# Side-chain changes in a minibinder against shikimate kinase

The starting design is a helical minibinder of 93 residues, modelled against shikimate kinase from the Terrabacteria group.

Target sequence: MTKVLVTGMSGTGKSTALRELAARGHRTVDTDSSRWSHWADNDWIWREDAMSALLTSPGPLFVAGCKTNQGRFYSRFDHIVLLSAPASVLLARVTARADNPYGKTPAERAEILANLATVEPLLRATCTLEINAIVPVADVVARLETLVS

Starting binder sequence: MSRRERRRRERKGQRLEILWKLALMVNHPDVPFDIERILEEIRTIDNPRLRELGIDAKAKIAELRERRDELTLAESVRAVAGQFERLFEVMRD

Predicted starting complex, target first:
Amino acid sequence: MTKVLVTGMSGTGKSTALRELAARGHRTVDTDSSRWSHWADNDWIWREDAMSALLTSPGPLFVAGCKTNQGRFYSRFDHIVLLSAPASVLLARVTARADNPYGKTPAERAEILANLATVEPLLRATCTLEINAIVPVADVVARLETLVS
Amino acid sequence: MSRRERRRRERKGQRLEILWKLALMVNHPDVPFDIERILEEIRTIDNPRLRELGIDAKAKIAELRERRDELTLAESVRAVAGQFERLFEVMRD
Repeated sequence: MTKVLVTGMSGTGKSTALRELAARGHRTVDTDSSRWSHWADNDWIWREDAMSALLTSPGPLFVAGCKTNQGRFYSRFDHIVLLSAPASVLLARVTARADNPYGKTPAERAEILANLATVEPLLRATCTLEINAIVPVADVVARLETLVS
Repeated sequence: MSRRERRRRERKGQRLEILWKLALMVNHPDVPFDIERILEEIRTIDNPRLRELGIDAKAKIAELRERRDELTLAESVRAVAGQFERLFEVMRD
């Protein structure tokens, strides 16, 4: 059964896309929670036993995540989708969001830009599909739905 | 998925993890990542280019960590830009 990873930098809309997929009746897991992630070696990464059990479970599944150990599972996904966005779009979204204070200082914005310049190209080099996150979320979701139909 | 494609995904995933951790160590110099553990993981990978880059990156990361109060994050990224260009070449293979 089809397993899809939706990955990308903070601010690219992974959670929004998954919420819409869930609203349309798809099975989704957002891994940015203590059920699926934990602190190890000063990094917030996937719990490997939990993720292994999840990916063994039957049925189609959309998983959202952006964790440094996710590559250990890349052979367990049928599709690895990168949601990408230009730096200006990510900064605008981070600045505008009210539920997360990260990214509001110049130092934090510089950190976001450095991570974007170094990590997103690595995700791009290893994904099976890239979707530009500047398109409406409905278009992102429609594209994702084609992967499991 | 074929056995060949599965192995390709495994290799890409391993490379992704290592290169991502190196990027984090450069981009977050105040976080006490275990640099020696990461470099040991690189040594266990049967890829001479990754091992070579790991050696080059170790000296640069140690330099940046010793001087972190003197450098901005942007300066830290520029100081290792050549290492990331070489890392991206490895990813393309």

Binder helix 1 supplies most of the interface. Its R9 reaches the target backbone around F77, its W20 lies between the target's C66–T68 loop and V119, and its N27 hydrogen-bonds to target N115 and T118. Binder helix 4 runs alongside, covering the target from A110 to T126.

Each round mutates the baseline, the best design so far, and mutations carry forward only when the variant outranks it. All structures and changes in binding come from computation, not measurement.

## Round 1: R6->T and E10->D

In helix 1, R6 grazes target S75 and E10 rests against it. Mutating both leaves the ranking essentially unchanged. T6 remains peripheral, while D10 hydrogen-bonds to S75 with no evident net benefit.

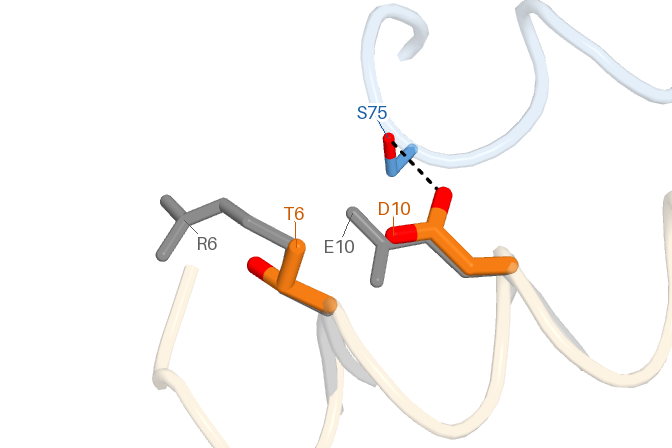
R6->T and E10->D near target S75, with old side chains in gray, new ones in orange and target residues in blue. These views use one predicted model apiece and draw its polar contacts as dashes; the text counts only contacts that most of the models share.

## Round 2: E17->R and L73->Y

E17 in helix 1 contacts target N69 and forms a salt bridge with target R72, while L73 in helix 4 meets target A110 and A114. The variant ranks about level with the baseline. R17 puts a positive charge beside R72 and Y73 makes no lasting contact, suggesting that neither original interaction is essential.

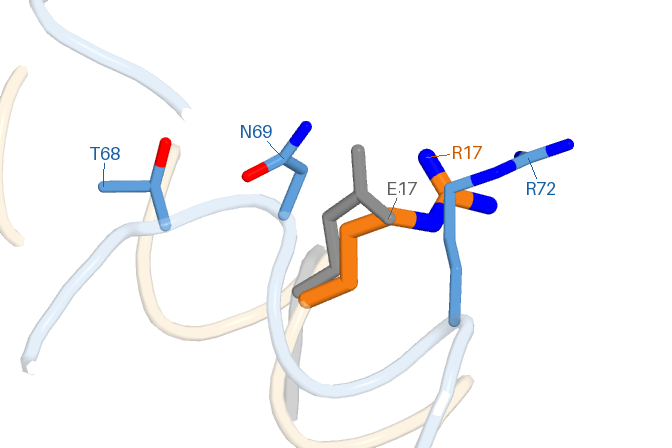
E17->R beside target T68, N69 and R72.

## Round 3: N27->S and H28->N

At the end of helix 1, N27 hydrogen-bonds to target N115 and T118, and the loop residue H28 to target E111. This variant is predicted to bind worse. Neither replacement holds a steady contact, probably because the shorter side chains cannot reach those partners.

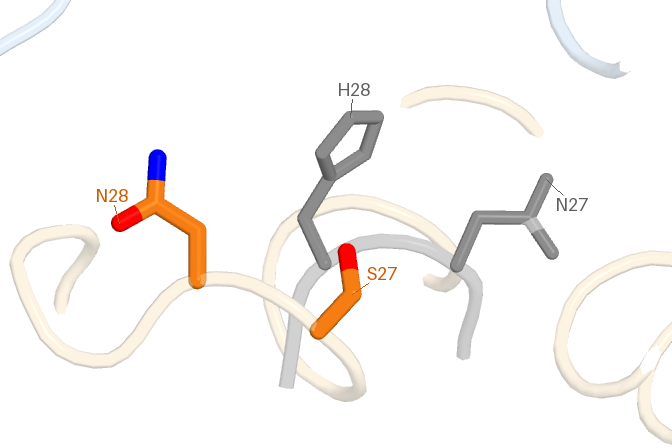
N27->S and H28->N, with the old binder superimposed on the new pose.

## Round 4: K12->M and F88->L

K12 in helix 1 lies against target T126, and F88 in helix 4 covers target P121 and L122. The pair is computed to be neutral. M12 keeps its contact and L88 retains P121, so leucine may provide enough nonpolar bulk here.

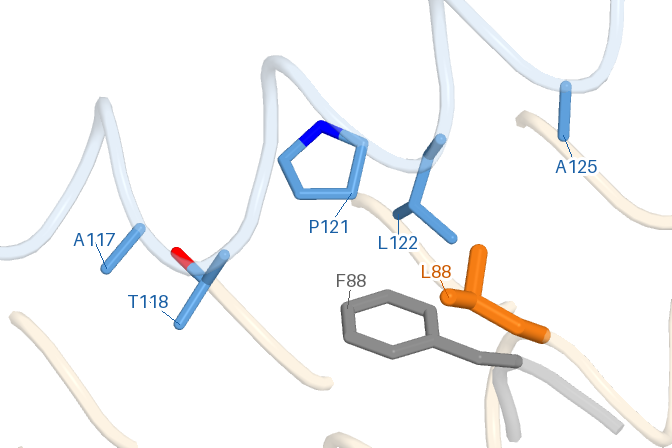
F88->L near target T118, P121 and L122.

## Round 5: E10->D and L19->V

Along helix 1, E10 touches target S75 and L19 touches target L122. The variant ranks higher and becomes the baseline. D10 hydrogen-bonds to S75, V19 stays against L122, and binder K21 gains a salt bridge with target D43. Since E10->D brings no gain in round 1, the compact valine is the likelier contributor, although neither mutation is tested alone.

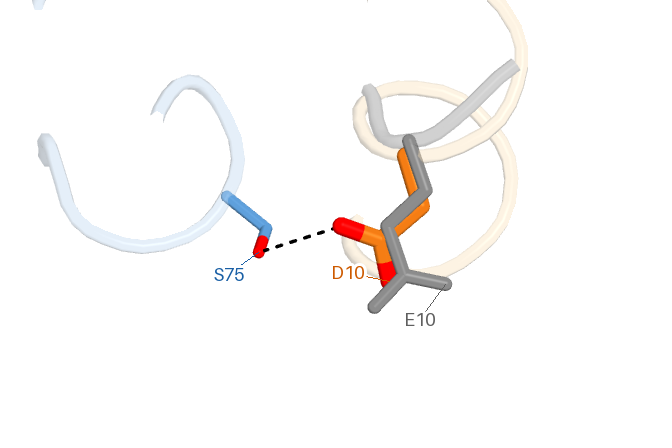
E10->D beside target S75.

## Round 6: E17->Q

Binder E17 still contacts target N69 and pairs with target R72. With glutamine here, the design is predicted to bind better, and the mutation is kept. Q17 lies against both residues without a salt bridge, while binder K21 gains bonds to target D41. A neutral amide seems to suit this site, though the gain may arise partly elsewhere.

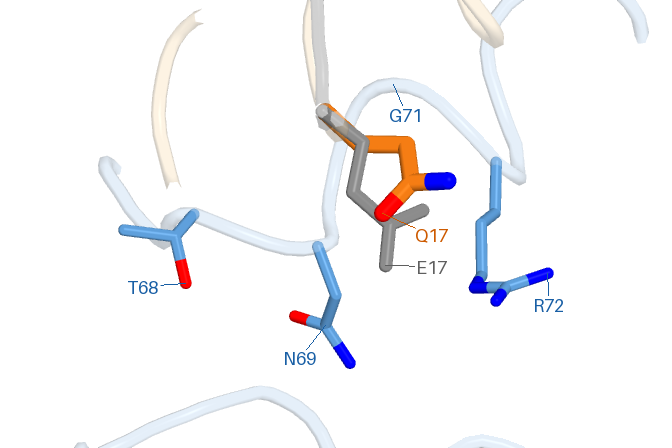
E17->Q among target T68, N69, G71 and R72.

## Round 7: V19->M

V19 in helix 1 rests on target L122. Methionine is computed to be unfavorable. It reaches the same leucine, but binder L16 shifts from target T126 to L123, suggesting that a long side chain disturbs the neighboring fit.

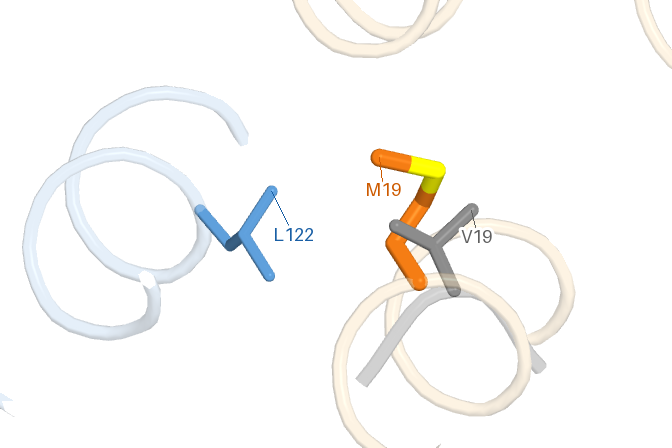
V19->M against target L122.

## Round 8: R9->Q and W20->T

In helix 1, R9 contacts target Y74, S75, I80 and the F77 backbone. W20 nestles among target C66, K67, T68, Q70, V119, L122 and L123. The double mutant ranks far lower. Q9 keeps only S75, and T20 only T68 and V119. Threonine probably leaves much of the indole's space empty, although both mutations may contribute.

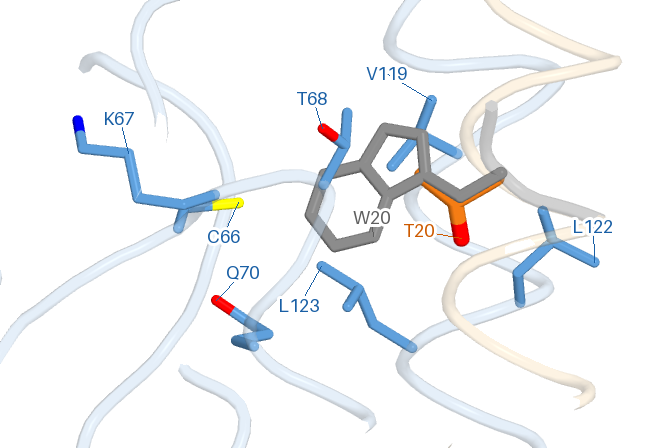
W20->T amid target C66, K67, T68, Q70, V119, L122 and L123.

## Round 9: H28->K and L87->I

The binder's loop residue H28 now only brushes target E111, and L87 in helix 4 has no stable contact. Predicted binding is far better, making this variant the baseline. K28 forms a salt bridge with E111, and I87 lightly touches target L122. Charge complementarity plausibly helps, but a subtler effect of I87 cannot be separated from it.

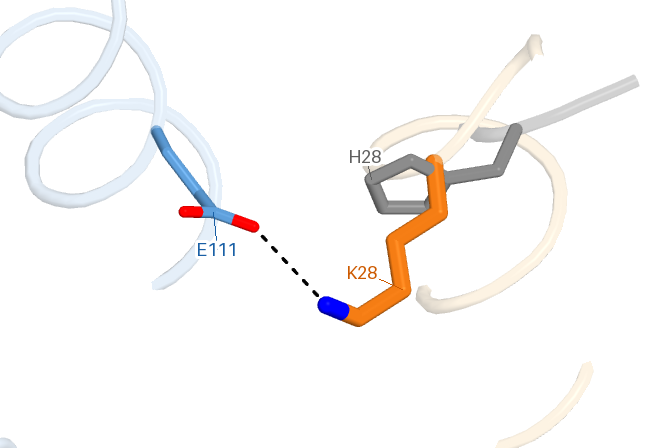
H28->K beside target E111.

## Round 10: K12->T and N27->W

In helix 1, K12 contacts target T126 and the A125 backbone, while N27 hydrogen-bonds to target N115 and T118. By the score, the variant is far inferior. T12 retains only T126. W27 lies against target E111, A114 and N115 without the former hydrogen bonds, and binder K28 loses its salt bridge. The bulky ring may fit this polar site poorly.

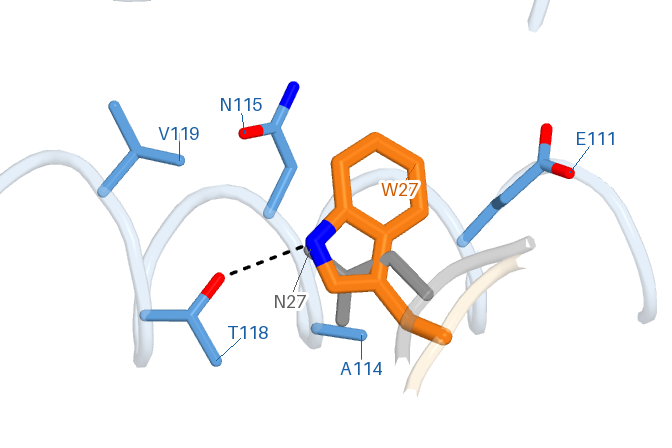
N27->W near target E111, A114, N115 and T118.

## Round 11: F88->A

From helix 4, F88 covers target T118, P121 and L122. The alanine variant is predicted to bind far worse. A88 merely skims target A125, so lost nonpolar packing is the likely cause, consistent with the tolerance of leucine in round 4.

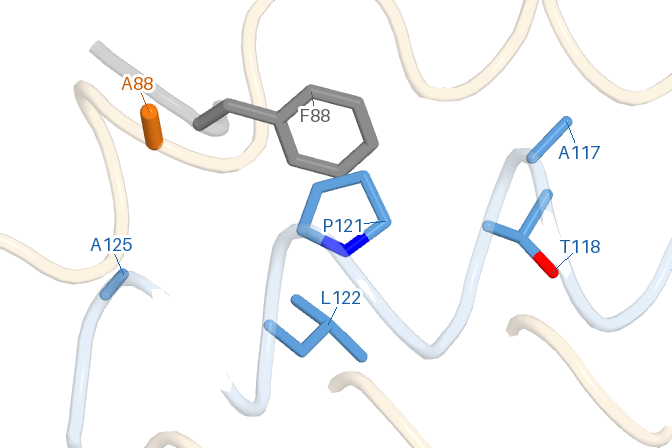
F88->A opposite target T118, P121, L122 and A125.

## Round 12: R37->K and R92->L

R37 in helix 2 forms a salt bridge with target D41, and R92 in helix 4 touches target A125. Together the mutations are computed to be strongly unfavorable. K37 preserves the bridge, whereas L92 loses contact. This hints at position 92, although neither change is isolated.

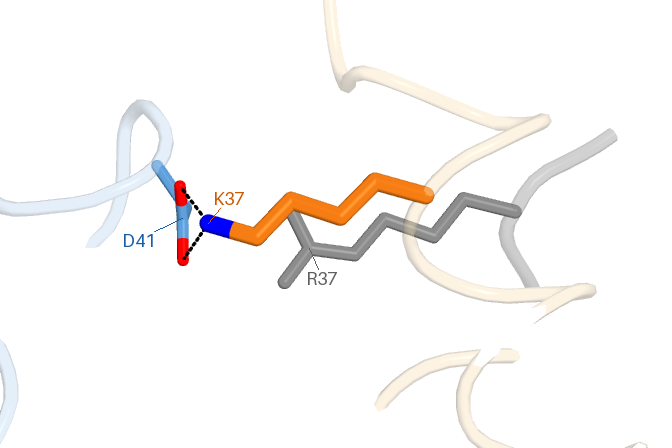
R37->K beside target D41.

## Round 13: L24->K and F88->Y

L24 in helix 1 meets target T68, and binder F88 covers target T118, P121 and L122. The ranking hardly moves. Both replacements keep these contacts, with K24 adding a salt bridge to target D43 and Y88 hydrogen-bonding to the target backbone at A117 and T118. The cost of shedding water may offset the new bonds.

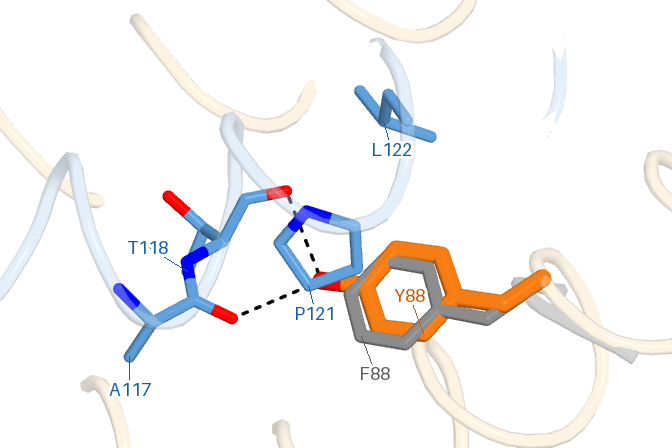
F88->Y near target A117, T118, P121 and L122.

## Round 14: M1->N

The binder's N-terminal M1 makes only glancing contact with target S75, F77 and D78. Asparagine here ranks far lower. N1 has no steady partner, and binder K12 loses its bond to target A125, but such small changes do not explain so large a drop.

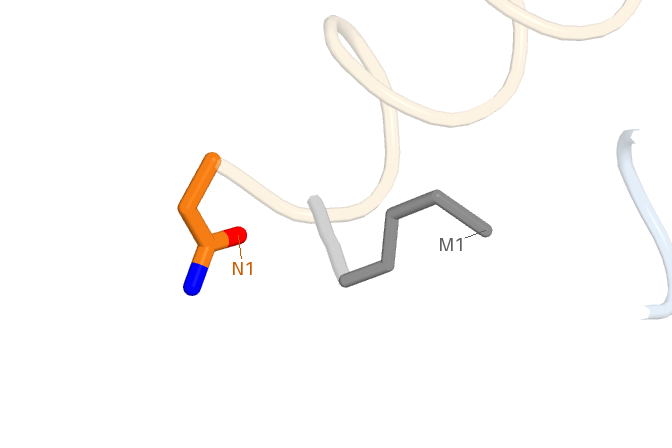
M1->N, with the old binder superimposed on the new pose.

## Round 15: R6->Q and P32->Q

R6 in helix 1 rests on target S75, and the binder's loop residue P32 grazes target N42. The variant is far inferior by the score. Both glutamines keep those contacts, leaving the result unexplained, though removing proline might loosen the loop.

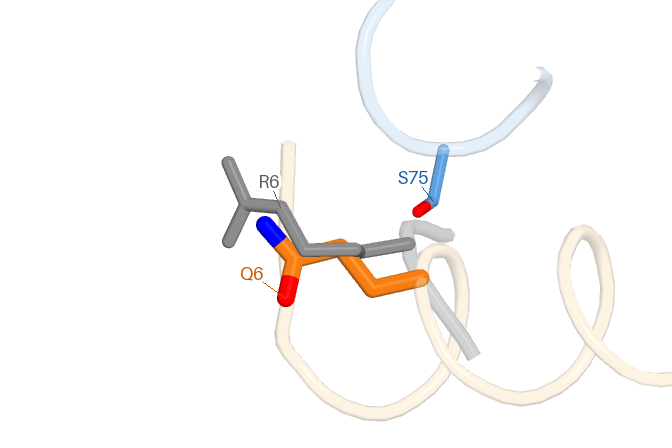
R6->Q beside target S75.

## Round 16: D10->A and F84->L

D10 in helix 1 now scarcely reaches target S75, while F84 in helix 4 lies against target T118. Predicted binding is about the same. A10 and L84 make similar contacts, suggesting tolerant positions. Binder K28 loses its salt bridge to target E111, which cautions against crediting that bridge alone for round 9.

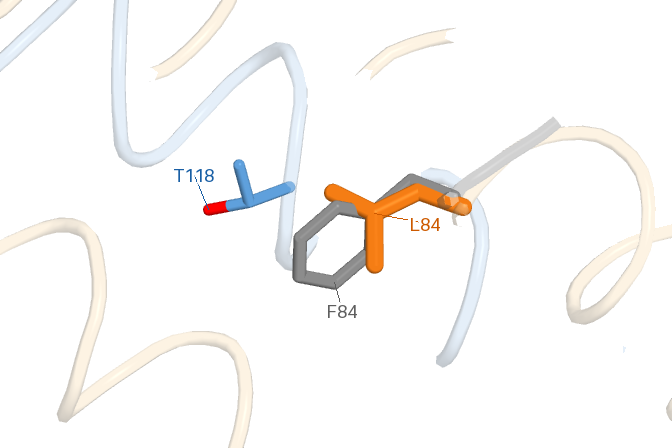
F84->L against target T118.

## Round 17: R9->I and F88->Y

Binder R9 touches target S75 and T128 and hydrogen-bonds to the backbone of target F77 and D78. Binder F88 covers target T118, P121 and L122. The variant ranks on a par with the baseline and is not adopted. I9 meets target Y74 and T128, and Y88 meets target P121, R124 and A125. Binder R6 gains backbone bonds to target S75 and F77, possibly standing in for R9.

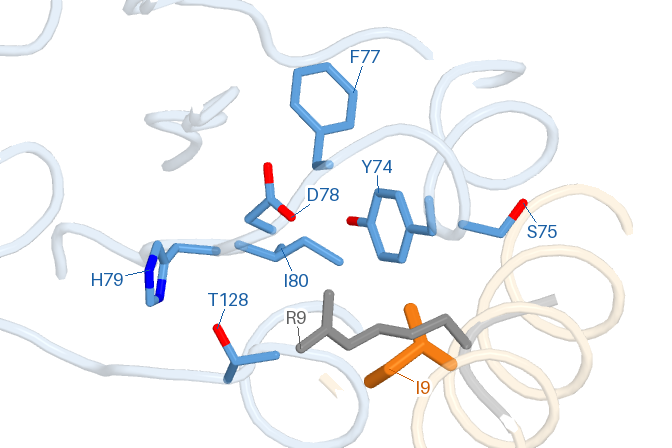
R9->I among target Y74, S75, F77, D78 and T128.

## The final design

The best design is the round 9 variant, which carries E10->D, E17->Q, L19->V, H28->K and L87->I. It is predicted to bind far better than the start, and its interface is modelled with confidence.

Final binder sequence: MSRRERRRRDRKGQRLQIVWKLALMVNKPDVPFDIERILEEIRTIDNPRLRELGIDAKAKIAELRERRDELTLAESVRAVAGQFERIFEVMRD

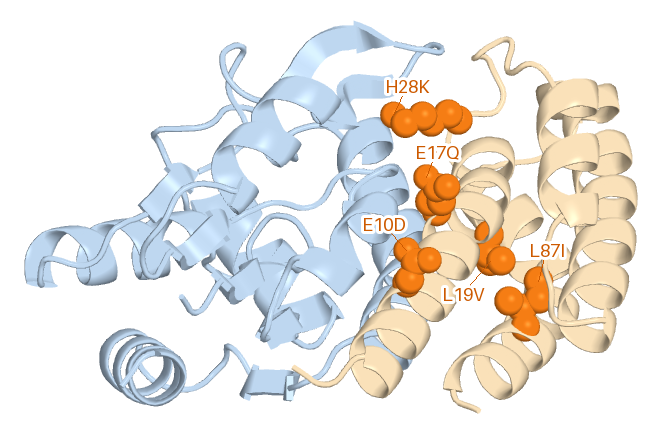
The final complex, with the target in pale blue, the binder in pale orange and side chains that differ from the start as orange spheres.

## What the target wants from a binder

The predictions favor a nonpolar center, with binder W20 between the target's C66–T68 loop and V119, and a substantial side chain at binder position 88 over target P121. Phenylalanine, leucine and tyrosine all appear acceptable at 88, whereas alanine does not. Against target L122, compact valine is preferred to methionine at binder position 19.

Around this center, the favored binder has neutral Q17 beside target R72, N27 hydrogen-bonding to target N115 and T118, and K28 near target E111, introduced together with I87. Binder positions 10 and 84 appear permissive, and extra polar bonds do not reliably improve the ranking.

The predictions argue against shrinking W20 or replacing N27 with a much smaller or larger residue, although that evidence comes from paired mutations. They also favor keeping binder M1 and the pairs R6/P32 and R37/R92, whose replacement carries large computed penalties despite their peripheral contacts.